The target is an Imm26 family immunity protein, or possibly one domain of it.

Target sequence: MPRRKKWEQGNVVEVELDDGSFSYGVVIEEPLVAFSEATFTERPEITTELFGKVAFQLWVMNSAIGKNGWPVIGDVPFKELSISEAMFYRYDIVSKKFYHYSDCTNHIPSTREACVGLECAAVWRKDHVEDRLQAHKEGGVCKWEESLRAENKP

Starting nanobody (binder), numbered sequentially along the chain: QVQLVESGGGLVQAGGSLRLSCAVSGRTLGSLIIGWFRQAPGKEREFVAGIDWFSGRTYVADSAKGRFTISRDNAKNSVYLQMDSLKPEDTALYYCAAGYKLHLELNRSADEYNYWGQGTQVTVSS

Folding the sequences together gives this model.
């Protein structure tokens, strides 16, 4: 029998951090994953409550999920999730211009100031997301997040 | 979902030129890179060229530098691979692919591309 496709909305991925704790993500819409604020020393039951508070939402590489990445360990009813819309920006290092990102065909010219607090419209590697989860758990900011903040673009 | 359809392959003599086309359709949330790959019999897929779907910024593999140019036509939702000074070693099945823009590096590996066309054959005779 074919399994659920790995990018199906509501799929839950398990991220084992270097310290042996567990973090969880839920697939929103390829390539977007929302990561739970909660971390665990022992594996919890997978329910919609796990995503009641979200730490951040990121685009992740295809390889970050599945066979050579974070295992899909279950799913939650996507319609029962109440997760805020994630907002994204693009920065063109050559022109030094900022854009609010809407979709693959529509970008709205913007400013650095207007993009503060938005996520960068690019996919993260598996290990970079893990660094961010660990730093967030410890109350800090990992170097990848810091460099991708709009206020820090050159 | 993104769909990709290649065309323009064929038989050409060494030193000749050929233009491949890739029609891009569908929608996705993520920021796209469109790339061309090729695969000769018994070999792994090899990156040829990539283009940022929005900005139009391009990059090419060393093997294609100076000979191949990737471009796009926004109005036609298409990406082109212009291949000049063709050599018999360019003979391969050419694939158009779409992946999501990486935050740190250029998309050069096949595993960084999510959607693939069926391929178009390019054969360069000596």
């Amino acid at each position: 029998m074919p399994r659920r496709k790995k990018w199906e909305q509501g799929n839950v991925v398990e991220v084992e951090l270097d310290d042996g704790s567990f973090s969880y993500g839920v697939v929103i819409e390829e390539p977007l994953v929302a990561f739970s604020e909660a971390t665990f020393t022992e594996r919890p039951e997978i329910t919609t409550e796990l995503f009641g508070k979200v730490a951040f939402q990121l685009w992740v590489m295809n390889s970050a999920i599945g066979k050579n990445g974070w295992p899909v360990i279950g799913d939650v009813p996507f319609k029962e999730l109440s997760i805020s819309e994630a907002m994204f920006y693009r920065y063109d290092i050559v022109s030094k211009k900022f854009y609010h990102y809407s979709d693959c065909t529509n970008h709205i010219p913007s400013t650095r100031e207007a993009c503060v607090g938005l996520e960068c419209a690019a996919v993260w590697r598996k290990d970079h997301v893990e660094d961010r989860l660990q730093a967030h758990k410890e109350g800090g900011v990992c170097k990848w997040e810091e460099s991708l903040r709009a206020e820090n673009k050159p | 979902q993104v769909q990709l359809v290649e065309s323009g392959g064929g038989l050409v003599q060494a030193g000749g030129s050929l233009r491949l086309s890739c029609a891009v359709s569908g929608r996705t949330l993520g920021s796209l890179i469109i790339g061309w790959f090729r695969q000769a019999p018994g070999k792994e897929r090899e990156f040829v060229a990539g283009i940022d779907w929005f900005s139009g910024r391009t990059y090419v593999a060393d093997s294609a530098k100076g000979r191949f140019t990737i471009s796009r036509d926004n109005a036609k939702n298409s990406v082109y691979l212009q291949m000049d000074s063709l050599k018999p070693e360019d003979t391969a099945l050419y694939y158009c692919a779409a992946g999501y823009k990486l935050h740190l590096e250029l998309n050069r590996s096949a595993d960084e591309y999510n959607y693939w066309g069926q391929g178009t054959q390019v054969t360069v005779s000596s």

All structures and binding effects described here are computed predictions, and none has been measured.

## Trial 1: positions 57 and 101

R57V+K101Y is predicted to bind worse than the starting design, which remains the reference. In CDR2, Val57 gives up the salt bridge that arginine makes with target Asp92 and only grazes target Val94. In CDR3, the new Tyr101 lies against target Arg90 and Ala122, removing a positive charge beside that arginine while keeping the backbone hydrogen bond to target Val123. That looks reasonable, so the lost salt bridge is the likelier cost.

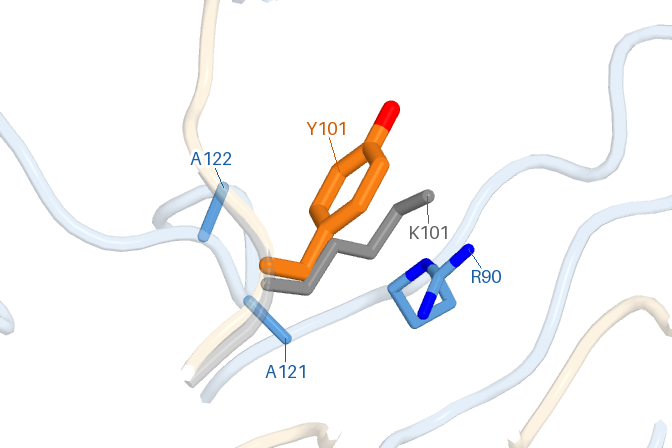
K101Y near target Arg90, Ala121 and Ala122, with the old side chain gray, the new one orange and target residues blue. Throughout, dashed lines are the polar contacts of just the one model drawn; the discussion ignores those that don't recur across predictions.

## Trial 2: positions 30, 55 and 100

G30D+S55D+Y100D is predicted to be very harmful. The variant has no reliable placement, so only the old contacts offer clues. Binder Tyr100 hydrogen-bonds to target Glu30 and covers Pro31 and Val123. An aspartate there would remove the ring and put one acid beside another, although the aspartates in CDR1 and CDR2 may also contribute.

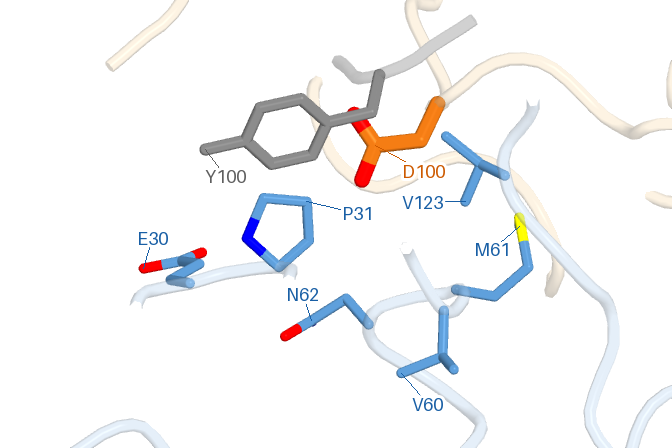
Y100D with target Glu30, Pro31, Met61 and Val123.

## Trial 3: positions 29, 101 and 104

L29D+K101N+L104G ranks far lower than the reference, and its position on the target is uncertain. In the reference, binder Leu29 rests against target Leu32 and Trp59, and binder Leu104 against target Trp144. Replacing them with an acid and a glycine plausibly strips hydrophobic contact from both CDR1 and CDR3. The part played by Asn101 is unknown.

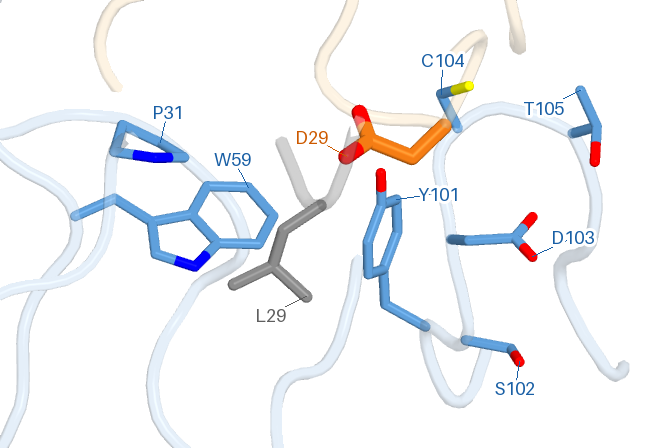
L29D laid onto the earlier design's pose, near target Pro31, Trp59 and Tyr101.

## Trial 4: positions 28, 101 and 102

With T28S+K101Y+L102S the modelled interface improves, and this design becomes the reference. Binder Tyr101 again meets target Arg90 and Ala122, this time with binder Arg57 retained. Both serines make lighter contact than their predecessors: Ser28 with target Cys104, and Ser102 with target Met61 and Val123. Elsewhere, binder Asp111 gains a backbone hydrogen bond to target Asn62, while binder Tyr100 lets go of target Glu30. The tyrosine at 101 is a plausible source of the gain, but it is not tested alone.

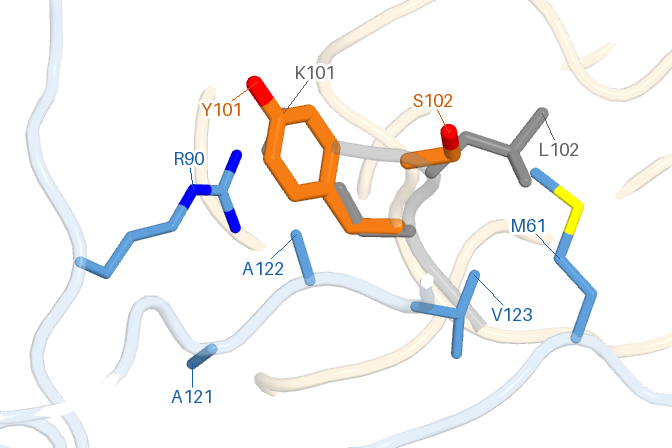
K101Y+L102S with target Met61, Arg90, Ala122 and Val123.

## Trial 5: positions 54, 100 and 114

F54L+Y100L+N114V is predicted to bind much worse. Binder Leu54 still reaches target Arg90, Tyr99 and His107, and Leu100 still covers target Pro31 and Val123, but neither offers a flat aromatic face. Binder Val114 cannot make asparagine's side-chain hydrogen bonds to target Glu30 and Asn62, and neighbouring Asp111 and Glu112 also lose their bonds to Asn62. Both the missing rings and the weakened polar network could matter.

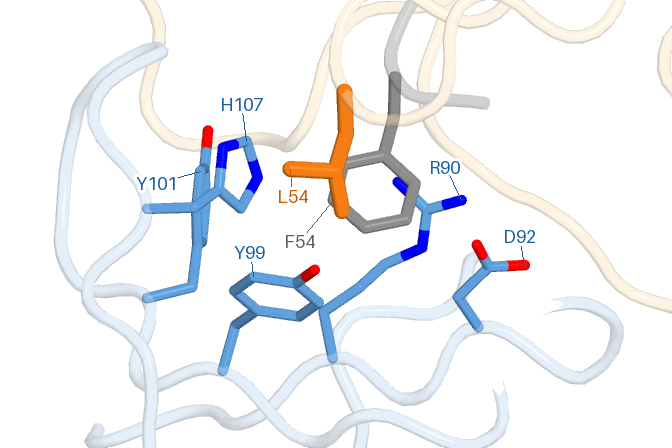
F54L with target Arg90, Asp92, Tyr99 and His107.

## Trial 6: positions 30, 101 and 104

G30S+Y101R+L104H is predicted to be harmless, ranking about level with the reference, which stays. Binder Arg101 brings a positive charge back beside target Arg90, but also lies along it and hydrogen-bonds to the backbone of target Ala121, which may compensate. Binder His104 touches target Trp144 as well as His128, and Ser30 only brushes the surface. A basic residue at 101 is tolerable in this combination.

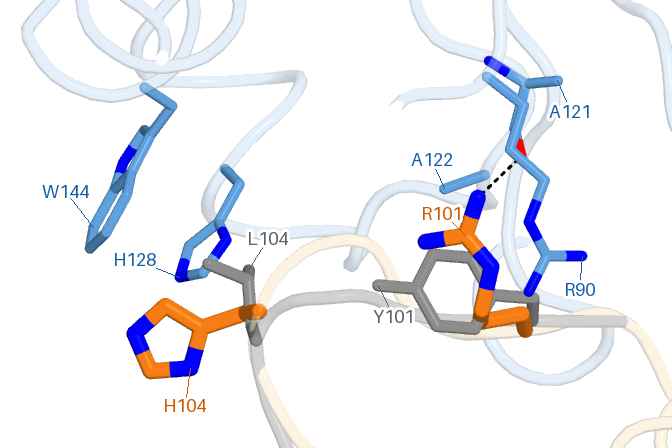
Y101R+L104H with target Arg90, Ala121, His128 and Trp144.

## Trial 7: positions 30 and 103

G30S+H103Y ranks higher and is carried forward as the reference. Binder His103 touches only target Leu148, whereas the longer tyrosine also reaches Trp124 and His128 and hydrogen-bonds to His128 and the Arg125 backbone. An aromatic ring with a polar tip seems to suit this mixed surface. Binder Ser30 now hydrogen-bonds to target His107, and Ser102 to the backbone of target Val123. Since G30S also appears in the level result of trial 6, Tyr103 is the likelier contributor, though that is an inference.

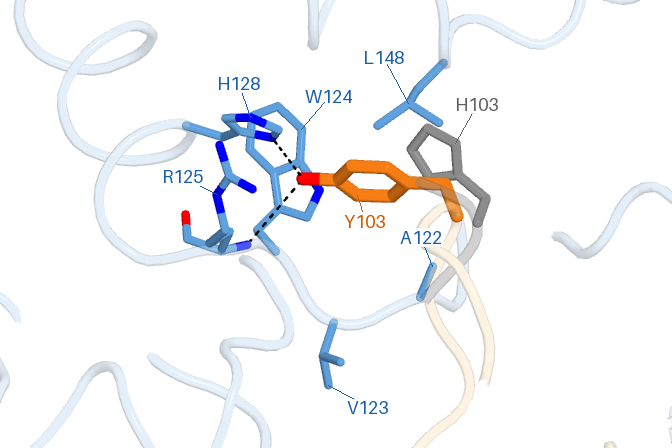
H103Y with target Trp124, Arg125, His128 and Leu148.

## Trial 8: positions 102, 104 and 106

The modelled interface deteriorates with S102W+L104G+L106E. Binder Trp102 spreads over target Met61, Val123, Arg125 and His128, but gives up serine's hydrogen bond, and neighbouring Tyr103 loses contact with His128 and the Arg125 backbone. Binder Gly104 abandons leucine's contacts with target Met61 and Arg125, while position 106 stays clear of the target. Bulk at 102 may crowd the loop, or simply fail to replace what Leu104 supplies.

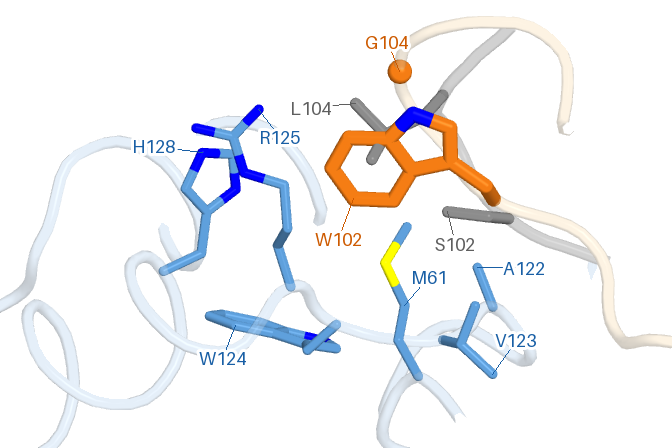
S102W+L104G with target Met61, Val123, Arg125 and His128.

## Trial 9: positions 30, 57 and 100

For S30T+R57W+Y100H, predicted binding is much worse. Binder Thr30 fails to keep serine's hydrogen bond to target His107, and Trp57 finds no lasting partner. Binder His100 hydrogen-bonds to target Glu30 and still meets Pro31 and Val123, though with a smaller ring. Further along CDR3, Tyr103 and Leu104 each lose contacts. The damage appears scattered and cannot be pinned on one change.

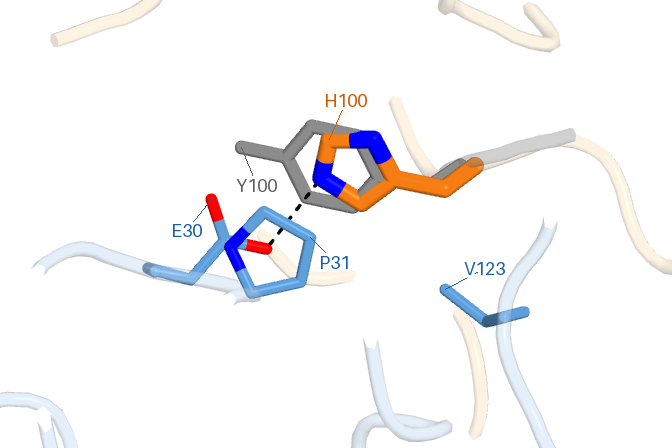
Y100H with target Glu30, Pro31 and Val123.

## Trial 10: positions 28, 54 and 112

S28P+F54Y+E112D ranks far lower, and the nanobody settles differently on the target. Binder Pro28 touches target Cys104 but loses serine's hydrogen bonds to target Tyr101 and the Asp103 backbone. Binder Tyr54 keeps target Arg90 and His107 but leaves Tyr99. The shorter Asp112 trades contact with target Met61 for a hydrogen bond to Ser63. Proline's rigidity or the added hydroxyl at 54 could drive the movement.

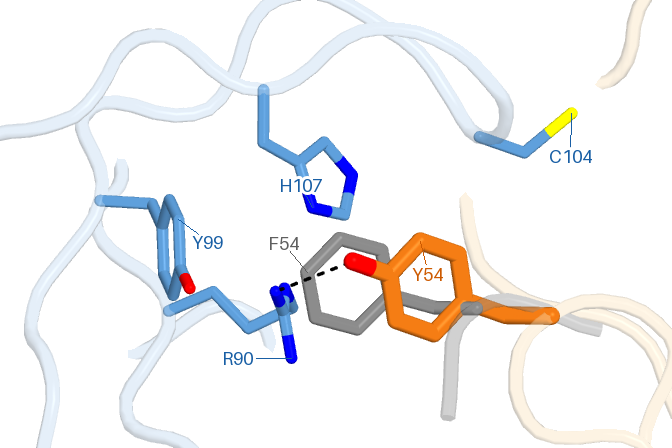
F54Y with target Arg90, Tyr99, Cys104 and His107.

## Trial 11: positions 27, 103 and 114

R27H+Y103N+N114W is predicted to be strongly harmful. Binder Asn103 retains only target Leu148, losing tyrosine's contacts with Trp124, Arg125 and His128. Binder Trp114 covers a broad patch that includes target Trp7, Glu30, Pro31 and Asn62, but the nanobody moves and its Ser102 and Leu104 lose contacts. His27 remains peripheral. The extra surface at 114 does not appear to repay the losses around 103.

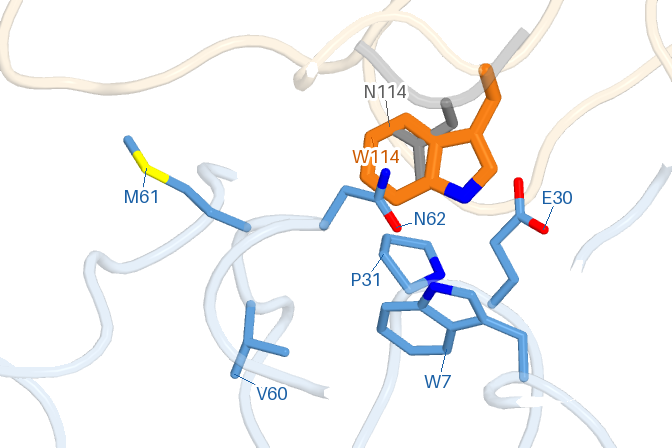
N114W with target Trp7, Glu30, Pro31, Met61 and Asn62.

## Trial 12: positions 27, 104 and 114

R27G+L104F+N114S is predicted to bind far worse. Binder Phe104 keeps leucine's contacts with target Met61 and Arg125 and adds His128, while Tyr103 loses its hold on His128 and the Arg125 backbone. The rings may be competing for space. Binder Ser114 drops the hydrogen bond to target Glu30, and Gly27 removes a light contact from CDR1, so the phenylalanine cannot be judged alone.

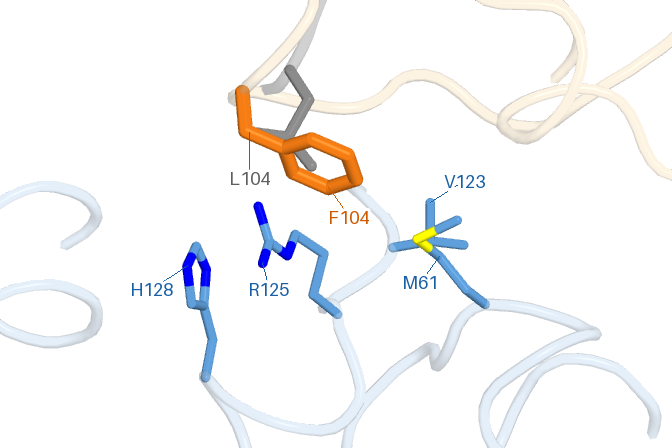
L104F with target Met61, Val123, Arg125 and His128.

## Trial 13: positions 27, 101 and 104

With R27W+Y101F+L104A the modelled interface deteriorates sharply. Binder Phe101 reproduces tyrosine's contacts, and Trp27 gains one with target Cys104. The small Ala104 keeps target Arg125 but loses Met61, and binder Ser102 and Tyr103 lose hydrogen bonds to the target backbone. A looser CDR3 is a possible cause, but the contacts do not fully explain so large a drop.

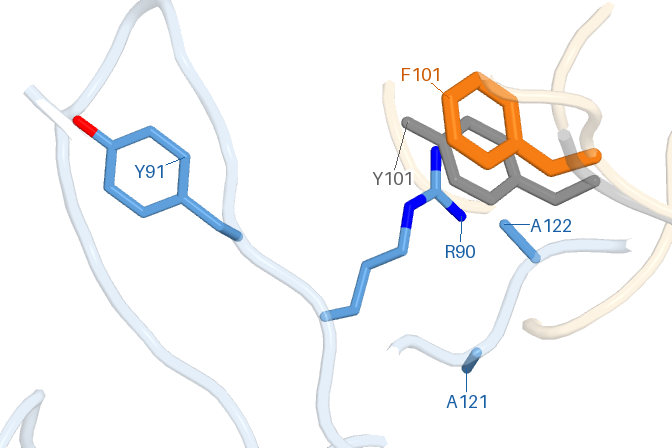
Y101F with target Arg90, Tyr91, Ala121 and Ala122.

## Trial 14: positions 54, 55 and 115

F54M+S55F+Y115V ranks lower than the reference. Binder Met54 keeps phenylalanine's partners, and Phe55 adds a ring against target Arg90, Asp92 and Tyr99, so CDR2 remains well engaged. Binder Val115, however, loses both the hydrogen bond and the close contact that tyrosine makes with target Glu30. This is the clearest loss, although flexible methionine may also fit less well than a ring.

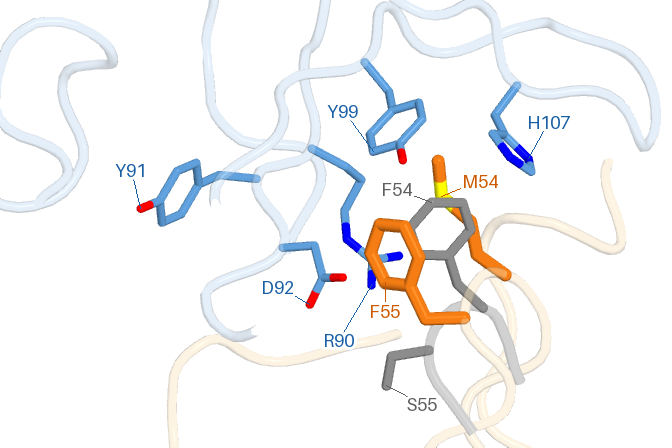
F54M+S55F with target Arg90, Asp92, Tyr99 and His107.

## Trial 15: positions 52 and 103

D52L+Y103E is predicted to be very harmful, leaving no dependable model of the complex. Leucine cannot form the salt bridge that binder Asp52 makes with target Arg90. Glutamate at 103 would put a charge where tyrosine's ring meets target Trp124 and Leu148. Either change could account for the result.

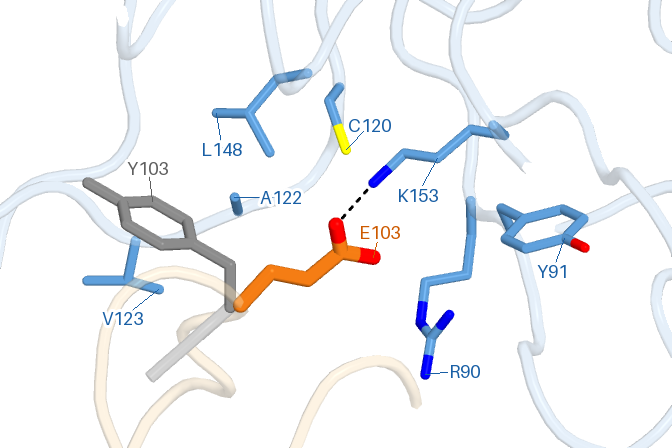
Y103E with target Ala122, Val123, Leu148 and Lys153.

## Trial 16: positions 28, 104 and 107

S28K+L104F+N107L is predicted to be helpful and gives the new reference. Binder Lys28 exchanges serine's hydrogen bonds for a salt bridge with target Glu29. Binder Phe104 leaves target Met61 and Arg125 for a largely hydrophobic helical surface formed by Trp144, Ser147 and Leu148. Binder Tyr103 gains a hydrogen bond to target Lys153, and Leu107 just grazes target Met61. L104F sits differently in trial 12, where binder Arg27 and Asn114 are also replaced, so its value probably depends on the surrounding residues.

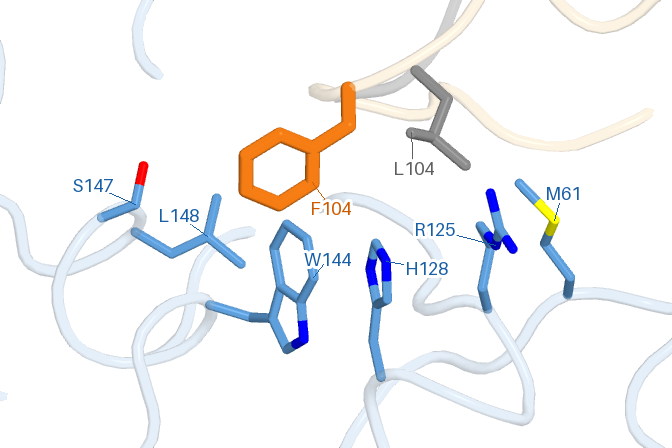
L104F with target Met61, Arg125, Trp144, Ser147 and Leu148.

## Trial 17: positions 55, 101 and 114

S55A+Y101A+N114S ranks far lower. Binder Ala101 keeps the backbone hydrogen bond to target Val123 but has no ring to lay against Arg90 and Ala122. The nanobody is displaced, and the salt bridge between its Asp52 and target Arg90 breaks. Binder Ser114 still bonds to target Glu30 but leaves Asn62, and Ala55 loses a faint contact with Arg90. A large side chain at 101 may help hold the Arg90 site together.

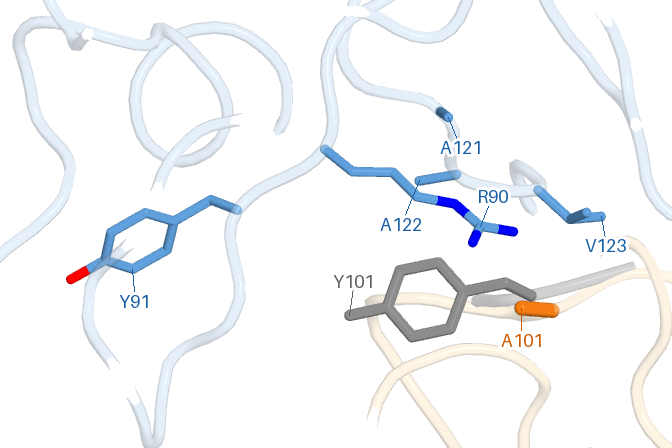
Y101A with target Arg90, Ala121, Ala122 and Val123.

## Trial 18: positions 105 and 112

Predicted binding is much worse with E105W+E112H. Binder Glu105 forms a salt bridge with target Arg125 and lies against Met61, whereas tryptophan engages neither. Binder His112 moves from target Met61 to Val123, and Tyr100 loses its own contact with Val123. Both the lost charge pair and this rearrangement are plausible costs.

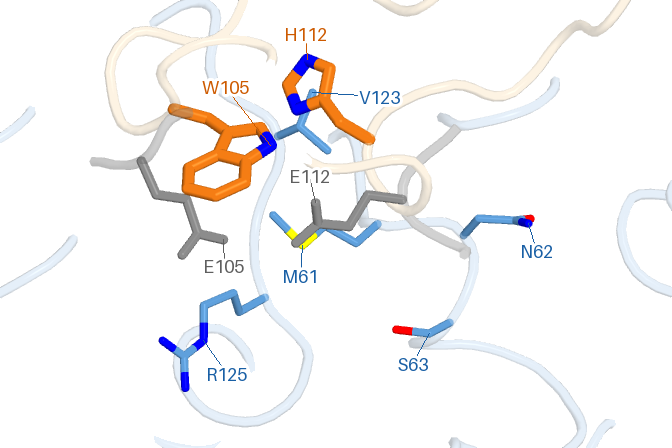
E112H+E105W with target Met61, Asn62, Val123 and Arg125.

## Overall best design

The best design comes from trial 16 and carries T28K+G30S+K101Y+L102S+H103Y+L104F+N107L relative to the start. It ranks far higher than the starting nanobody, and its interface is predicted with confidence.

Final sequence: QVQLVESGGGLVQAGGSLRLSCAVSGRKLSSLIIGWFRQAPGKEREFVAGIDWFSGRTYVADSAKGRFTISRDNAKNSVYLQMDSLKPEDTALYYCAAGYYSYFELLRSADEYNYWGQGTQVTVSS

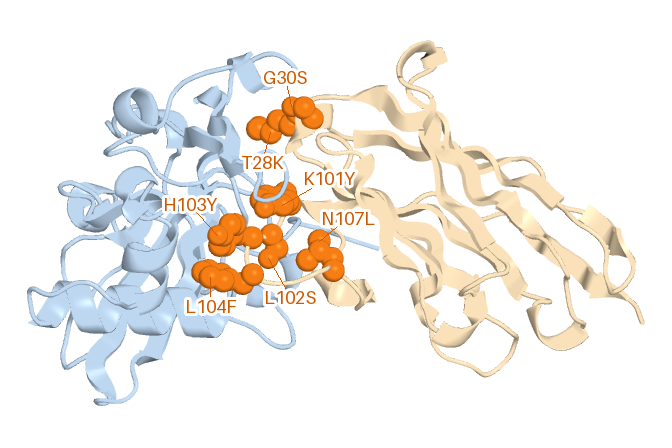
The final complex, with the target pale blue, the binder pale orange and side chains that differ from the start shown as orange spheres.

## What the target wants

The predictions favor an aromatic CDR3 supported by specific charge pairs, with the caveat that every trial combines changes. Binder Tyr100 covers target Pro31 and Val123, Tyr103 meets target Leu148 and Lys153, and Phe104 rests on the Trp144 helix. Binder position 101 appears to need a large side chain beside target Arg90, with its backbone bonded to Val123. Tyrosine is favored there, and arginine is tolerated in one combination. A small serine serves at 102.

In CDR2, the favored residues are Phe54, against target Arg90, Tyr99 and His107, and Asp52, paired with Arg90. Binder Glu105 likewise pairs with target Arg125. In CDR1, Arg27 and Lys28 complement target Glu29, and Ser30 bonds to target His107. Late in CDR3, Asn114 and Tyr115 donate hydrogen bonds to target Glu30, while binder residues 111 to 113 hold the stretch from target Met61 to Ser63.

The predictions disfavor acids at binder positions 29, 100 and 103, glycine or alanine at 104, and hydrophobic replacements for Asp52 or Glu105. Every variant that replaces binder Arg27, Phe54, Tyr100 or Asn114 ranks lower, even where the new side chain touches more of the target.